Side-chain preferences of a nanobody against the peptidase ImmA

A glutamate in a loop just beyond a helix is the most distinctive residue of this site on ImmA, a zinc-dependent M78 family peptidase from Paenibacillus. The starting nanobody meets it with hydrogen bonds from both backbone and side chain. All structures and binding outcomes here are computational predictions, not measurements.

Target sequence: MQTIVDKLIRKYRTFCPFQIAKGLGIKIIFEDLGESTKGIFYTKFRQKYIVINNQLSHEWQRLICAHELGHNILHAGTNRFFIDDHTFLISGKYERQANIFAVMLLTSIGTIEQGESISSYFSRIEVPKEMVIYYKGAFN

Starting nanobody: EVQLVESGGGVVQPGGSLRLSCVASRIDFSRKGMAWYRQTPGNQRDWLATILSRGGTFYADSVKGRFTVSRDNAKNTVYLQMNSLRPEDTALYYCRDDRFDYWGQGTLVTVSS

In silico complex, binder last:
């Protein structure tokens, strides 16, 4: 998985998930998705879309974009994904893989400093601290 | 909808310094990350530095220790202080909100001996 993330960063010369999605030809849309849905990935007529809930904070929007990129890269045979409060709790293999992908991508911009906790690092890179459970140790 | 204007480029000797500015309009600047990129002819734009909404900074290895990104949210402005400039730093420099797909005109930096 990290090899895939590293290839994307090198190819598109950025750590930004929005820029990577655009480089892959994915259309990003911000809409009000209500209180429980964070984002949607789908394919329609061979065009790929990421729809992000415009009610989310900027750090959550960035995470959702990275998460839906994970579905595009890892789960290409599936036409539709969405995130709500239920799927955030690691309710399946595909959602866990997408979360691990998202955290790998977003944490690659920097490194943990000496004496810094994972939670403090996530705060410094503006990744929701709820996602620390997917950092590196999720593979061990 | 978002407008980004880069400035501060120019011609400088090797070892010299420049400070680039990027003024953003029609954006909630205080809640957004900003990044600097550069481009040489025939190449893709390369990421150089990011400053996040709460002030965290990150740099590409090629500029770490020489370049410093900073922001002034009251002025909707992000800065790139470039020190110890080398001929390899000659490029068109762009700033960008990491969520939008706009590229401005850029500001040209030329480092010539």
């Amino acid at each position: 998985m990290q090899t895939i993330v590293d290839k994307l960063i090198r190819k598109y010369r950025t750590f930004c998930p929005f820029q990577i999605a655009k480089g892959l030809g994915i259309k990003i849309i911000f809409e009000d998705l209500g209180e429980s849905t964070k984002g949607i990935f789908y394919t329609k007529f061979r065009q790929k879309y990421i729809v992000i809930n415009n009610q989310l904070s900027h750090e959550w929007q960035r995470l959702i974009c990275a998460h839906e990129l994970g579905h595009n890269i890892l789960h290409a045979g599936t036409n539709r994904f969405f995130i709500d409060d239920h799927t955030f709790l690691i309710s399946g293999k595909y959602e866990r893989q997408a979360n691990i992908f998202a955290v790998m991508l977003l944490t690659s911009i920097g490194t943990i400093e000496q004496g810094e906790s994972i939670s403090s690092y996530f705060s410094r890179i503006e990744v929701p601290k709820e996602m620390v459970i997917y950092y590196k140790g999720a593979f061990n | 909808e978002v407008q980004l204007v880069e400035s501060g480029g120019g011609v400088v000797q090797p070892g010299g310094s420049l400070r680039l500015s990027c003024v953003a309009s029609r954006i909630d600047f205080s809640r957004k990350g900003m990044a600097w990129y550069r481009q040489t002819p025939g190449n893709q734009r390369d990421w150089l530095a990011t400053i996040l909404s709460r002030g965290g900074t990150f740099y590409a290895d090629s500029v770490k220790g020489r370049f410093t990104v900073s922001r002034d949210n009251a002025k909707n402005t992000v800065y790139l202080q470039m020190n110890s400039l080398r001929p390899e730093d000659t490029a068109l420099y762009y700033c960008r909100d990491d969520r939008f797909d706009y590229w401005g005109q850029g500001t040209l930096v030329t480092v010539s001996s």

Numbering is sequential along each chain rather than by an antibody scheme. Initially, the binder's CDR2 covers target Ile109, Ile125 and the glutamate, Glu126, while CDR3 meets target Phe18, Gln19 and Lys22. The framework rests against target Arg13 through Phe15. All mutations are in the binder, and each variant is built on and compared with the incumbent, the best design so far.

The predicted consequence of R31L/R54Y is greatly weakened binding. Binder Arg31, in CDR1, only grazes target His58. Arg54, in CDR2, forms a salt bridge with target Glu59 and hydrogen bonds to Glu126 and the Ser123 backbone. The variant has no reliable pose. Losing a cation between two glutamates is a plausible cause, but the mutations cannot be separated.

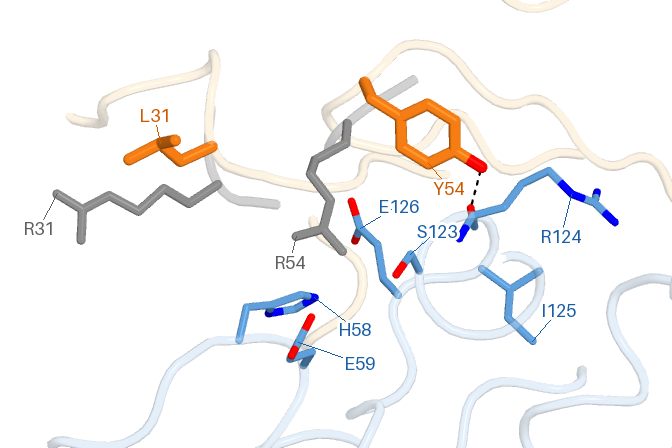
R31L/R54Y near target His58, Glu59 and Ser123 through Glu126, with old side chains gray, new ones orange and target residues blue. Here and below, any dashes link polar atoms that lie close in one sampled model; only those that persist from model to model count as bonds in the text.

Predicted engagement of the target by the R54S variant wanes sharply. Again the pose is uncertain, and here the change at position 54 is sufficient. Serine is short and uncharged, so it presumably cannot bridge target Glu59 and Ser123 as arginine does.

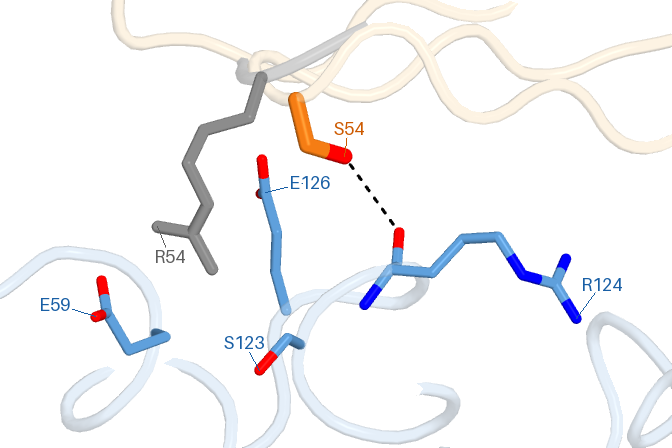
R54S with target Glu59, Ser123, Arg124 and Glu126.

For L52F, the computed binding verdict is favorable. Leu52, in CDR2, lies against target Ile125 and Glu126. Phenylalanine keeps both contacts and also reaches target Arg62 and Ile109, while binder Phe58 picks up target Tyr121. The larger ring appears to fill this partly hydrophobic surface more completely. L52F becomes the incumbent.

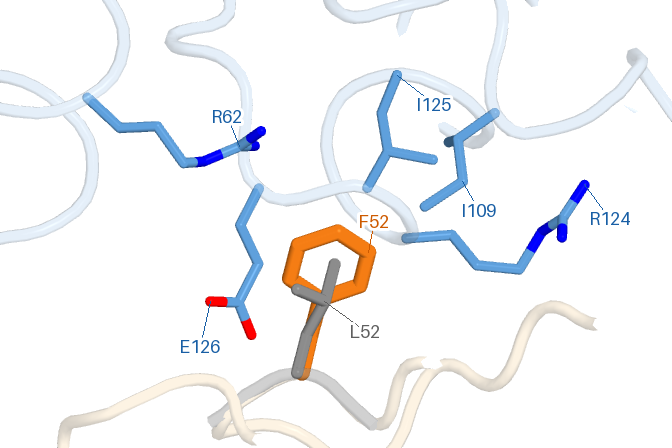
L52F with target Arg62, Ile109, Ile125 and Glu126.

The modelled binding outcome for K32R/R54H, relative to the incumbent, is a loss. In CDR1, Arg32 leans on target His58 just as lysine does. His54 only brushes target Glu126, without arginine's salt bridge or hydrogen bonds. This points to position 54, although neither mutation is tested alone.

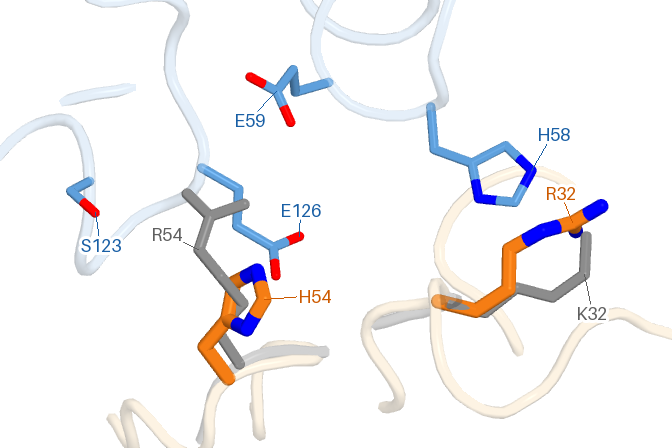
K32R/R54H with target His58, Glu59, Ser123 and Glu126.

The F52R variant is predicted to bind far worse than the incumbent. No dependable pose replaces the one in which phenylalanine packs against the target's isoleucines. Despite the nearby target Glu126, a charged group is probably ill suited to a spot bordered by Ile109, Ile125 and the like-charged Arg62.

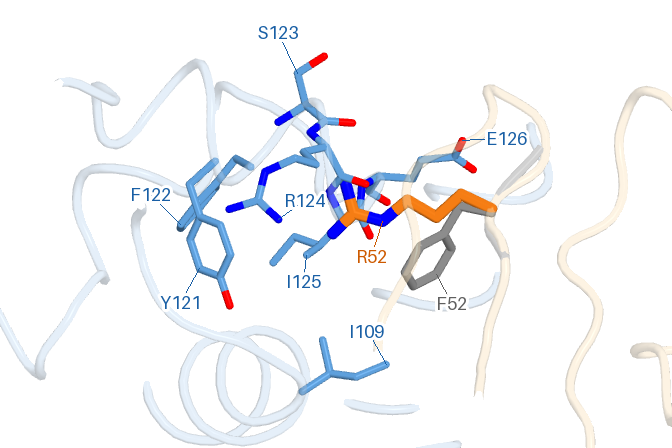
F52R laid onto the earlier design's pose, with target Ile109 and Tyr121 through Glu126.

R54M/F58Y is expected to weaken binding greatly. Met54 is long but cannot form a salt bridge, and retains only a glancing contact with target Glu126. Tyr58, in CDR2, still covers target Ile109, Gly110 and Ile125 and hydrogen bonds to Arg124, but no longer meets Tyr121. Binder Phe52 also loses target Arg62. Given the other losses at position 54, the result says little about tyrosine itself.

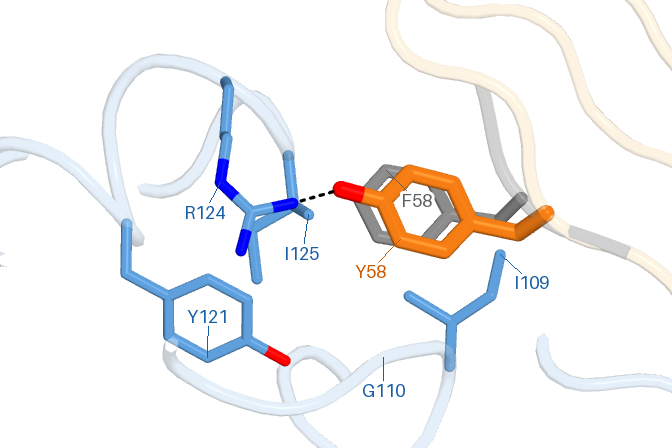
F58Y with target Ile109, Gly110, Tyr121, Arg124 and Ile125.

With F52V, modelled engagement falls steeply, and the binder cannot be placed with confidence. Valine is hydrophobic but short, and likely cannot span the surface from target Arg62 to Ile125 that phenylalanine covers. Hydrophobicity alone seems insufficient here.

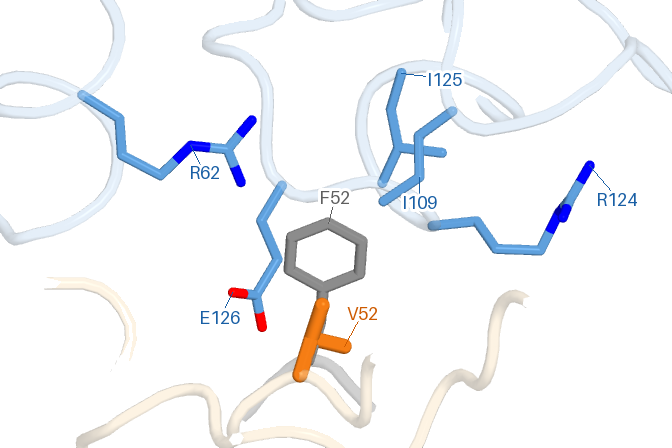
F52V with target Arg62, Ile109, Ile125 and Glu126.

For T50D/F100V, the predicted verdict is unfavorable. Asp50, in CDR2, touches target Ile109 as threonine does, and Val100, in CDR3, stays as marginal to target Gln19 as phenylalanine. Binder Phe52 loses its contact with target Arg62. Placing a carboxylate against isoleucine may be costly, but its effect is not isolated.

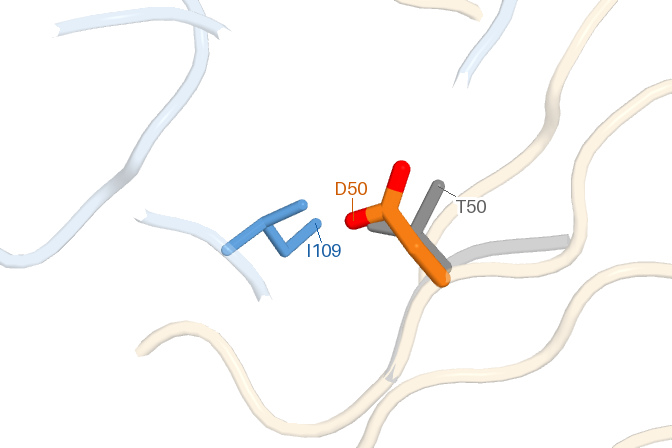
T50D with target Ile109.

The computed binding outcome for G56S is a gain. Gly56, in CDR2, scarcely reaches target Arg124, whereas serine rests against it and hydrogen bonds to its backbone. Binder Phe58 gives up its own contact with that arginine. A small side chain seems to make use of room that glycine leaves empty. G56S joins L52F in the incumbent.

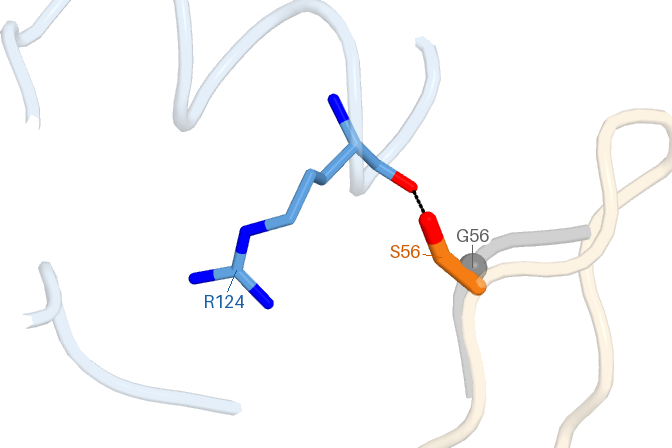
G56S with target Arg124.

Against this incumbent, R54N is judged to have worse predicted binding. Asparagine reproduces both bonds that arginine makes in this model, to the target's Ser123 backbone and Glu126, and binder Phe58 regains target Arg124. These contacts do not explain the decline. Removing a positive charge near target Glu59 and Glu126 may contribute.

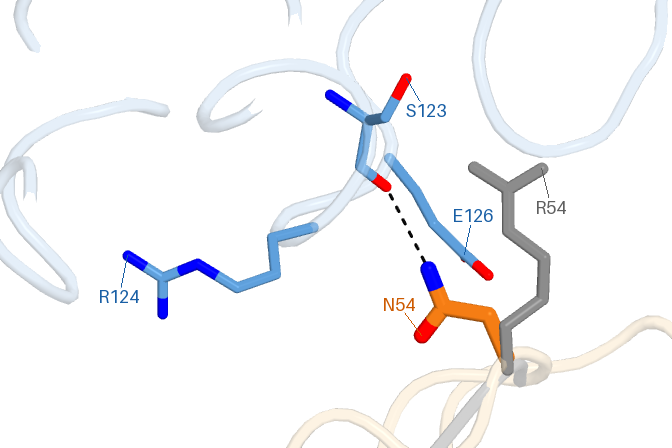
R54N with target Ser123, Arg124 and Glu126.

The expected consequence of F58L is much weaker binding. Leucine keeps target Ile109 and Gly110 but loses Tyr121 and Ile125, and binder Thr50 and Phe52 both come away from Ile109. The aromatic ring therefore appears to support the packing of its neighbors as well as its own.

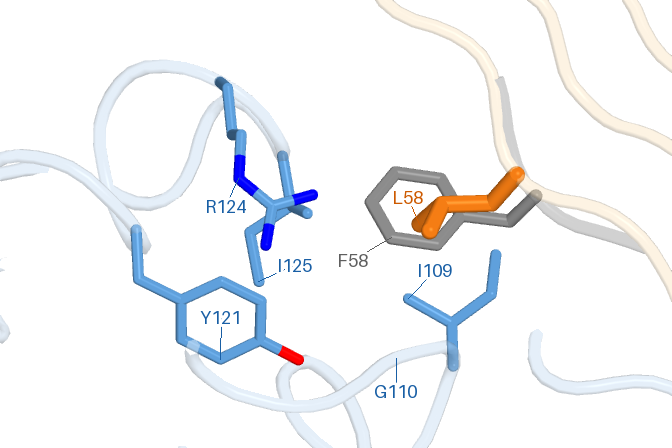
F58L with target Ile109, Gly110, Tyr121, Arg124 and Ile125.

Predicted engagement by the S56A variant persists essentially unchanged. Alanine still contacts target Arg124 but cannot make serine's hydrogen bond. Elsewhere, binder Arg54 loses its backbone bond to target Glu126, and binder Asp98 forms a salt bridge with target Arg62 while approaching the like-charged Glu126. The hydroxyl thus seems dispensable, although these shifts could mask its contribution. The incumbent keeps serine.

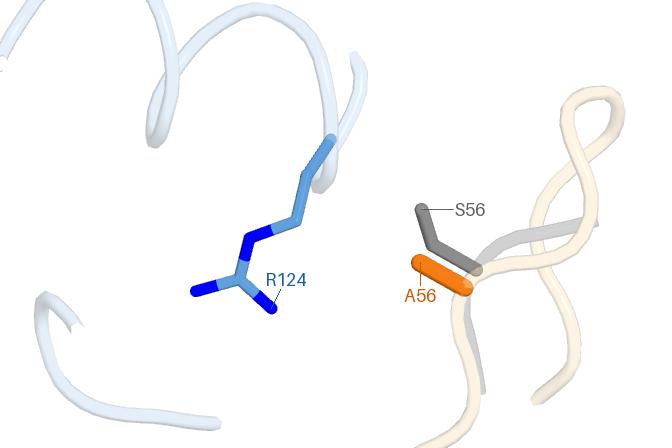
S56A with target Arg124.

For F52Y/D98G, the modelled verdict is strongly unfavorable. Tyr52 retains target Ile109, Ile125 and Glu126 but loses Arg62. In CDR3, neither Asp98 nor its glycine replacement has more than faint contact with target Phe18 and its surroundings, and binder Arg99 loses a hydrogen bond to target Gln61. The added hydroxyl may fit poorly, or glycine may loosen the loop; the pair does not distinguish these explanations.

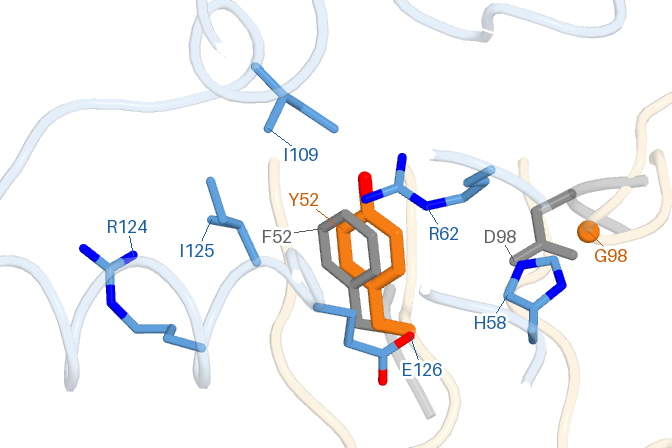
F52Y/D98G with target His58, Arg62, Ile109, Ile125 and Glu126.

The predicted outcome for G33N/F100L is a gain in binding. In CDR1, Gly33 has no steady contact, and asparagine only skims target Arg62 and Glu126. Leu100 hydrogen bonds through its backbone to target Gln19, which Phe100 merely approaches. Binder Asp98 now packs against target Phe18, and binder Phe58 against target Arg124. The benefit may come from better seating of the loops, and neither mutation can take sole credit. Both enter the incumbent.

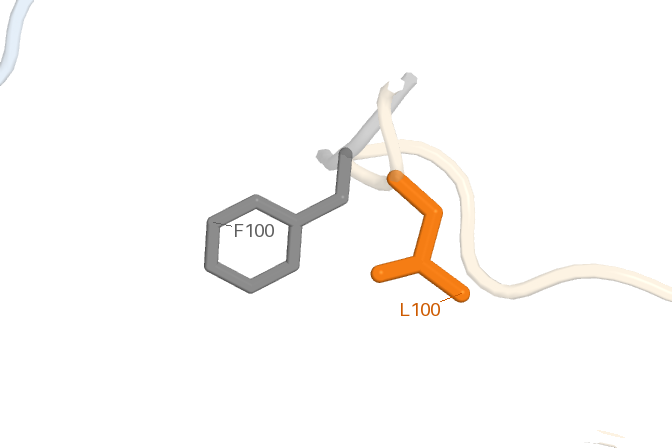
F100L, with no target residue close enough to be drawn.

The R99D variant is computed to bind worse than the incumbent. Arg99, in CDR3, lies along target Phe18, Phe30 and Gln61 and hydrogen bonds to the glutamine. Aspartate keeps only Phe18. Hydrogen bonds from binder Arg31 to target His58 and from binder Gln44 to target Lys11 also disappear. A short anion presumably lacks the reach and aromatic affinity of arginine.

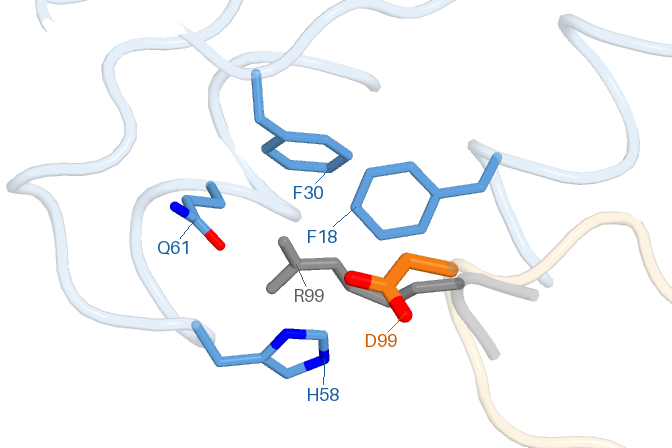
R99D with target Phe18, Phe30, His58 and Gln61.

The best design overall carries G33N/L52F/G56S/F100L. It is predicted to bind far better than the starting nanobody, and its interface is modelled with confidence.

Final nanobody: EVQLVESGGGVVQPGGSLRLSCVASRIDFSRKNMAWYRQTPGNQRDWLATIFSRGSTFYADSVKGRFTVSRDNAKNTVYLQMNSLRPEDTALYYCRDDRLDYWGQGTLVTVSS

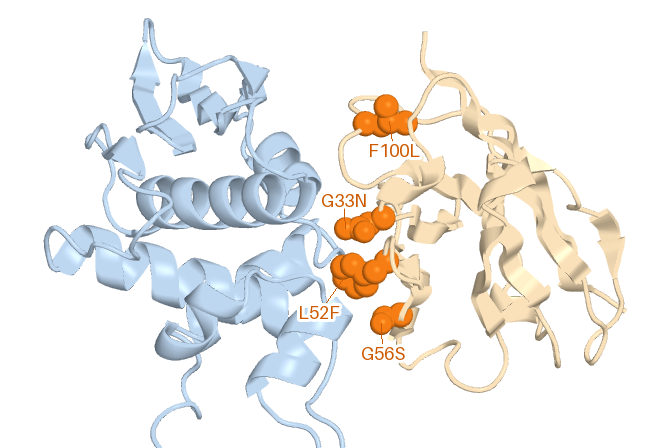
The final complex, with the target pale blue, the binder pale orange and side chains that differ from the start as orange spheres.

For this target, the predictions favor a CDR2 with phenylalanines at positions 52 and 58 over target Ile109 and Ile125, and arginine at 54 near target Glu59, Ser123 and Glu126. Position 56 suits a small side chain, serine or alanine, against target Arg124. In CDR3, they favor the long Arg99 against target Phe18, Phe30 and Gln61, with Leu100 supported only in combination with Asn33 in CDR1. Other binder contacts remain in the final model but are untested by mutation: Tyr37, Asp46 and Trp47 on target Arg13 through Phe15, Ser53 on Glu126, Arg96 on Gln19 and Asp101 on Lys22. The predictions argue against replacing Arg54, putting valine or arginine at 52, leucine at 58 or aspartate at 99, and, less certainly, tyrosine at 52 or aspartate at 50.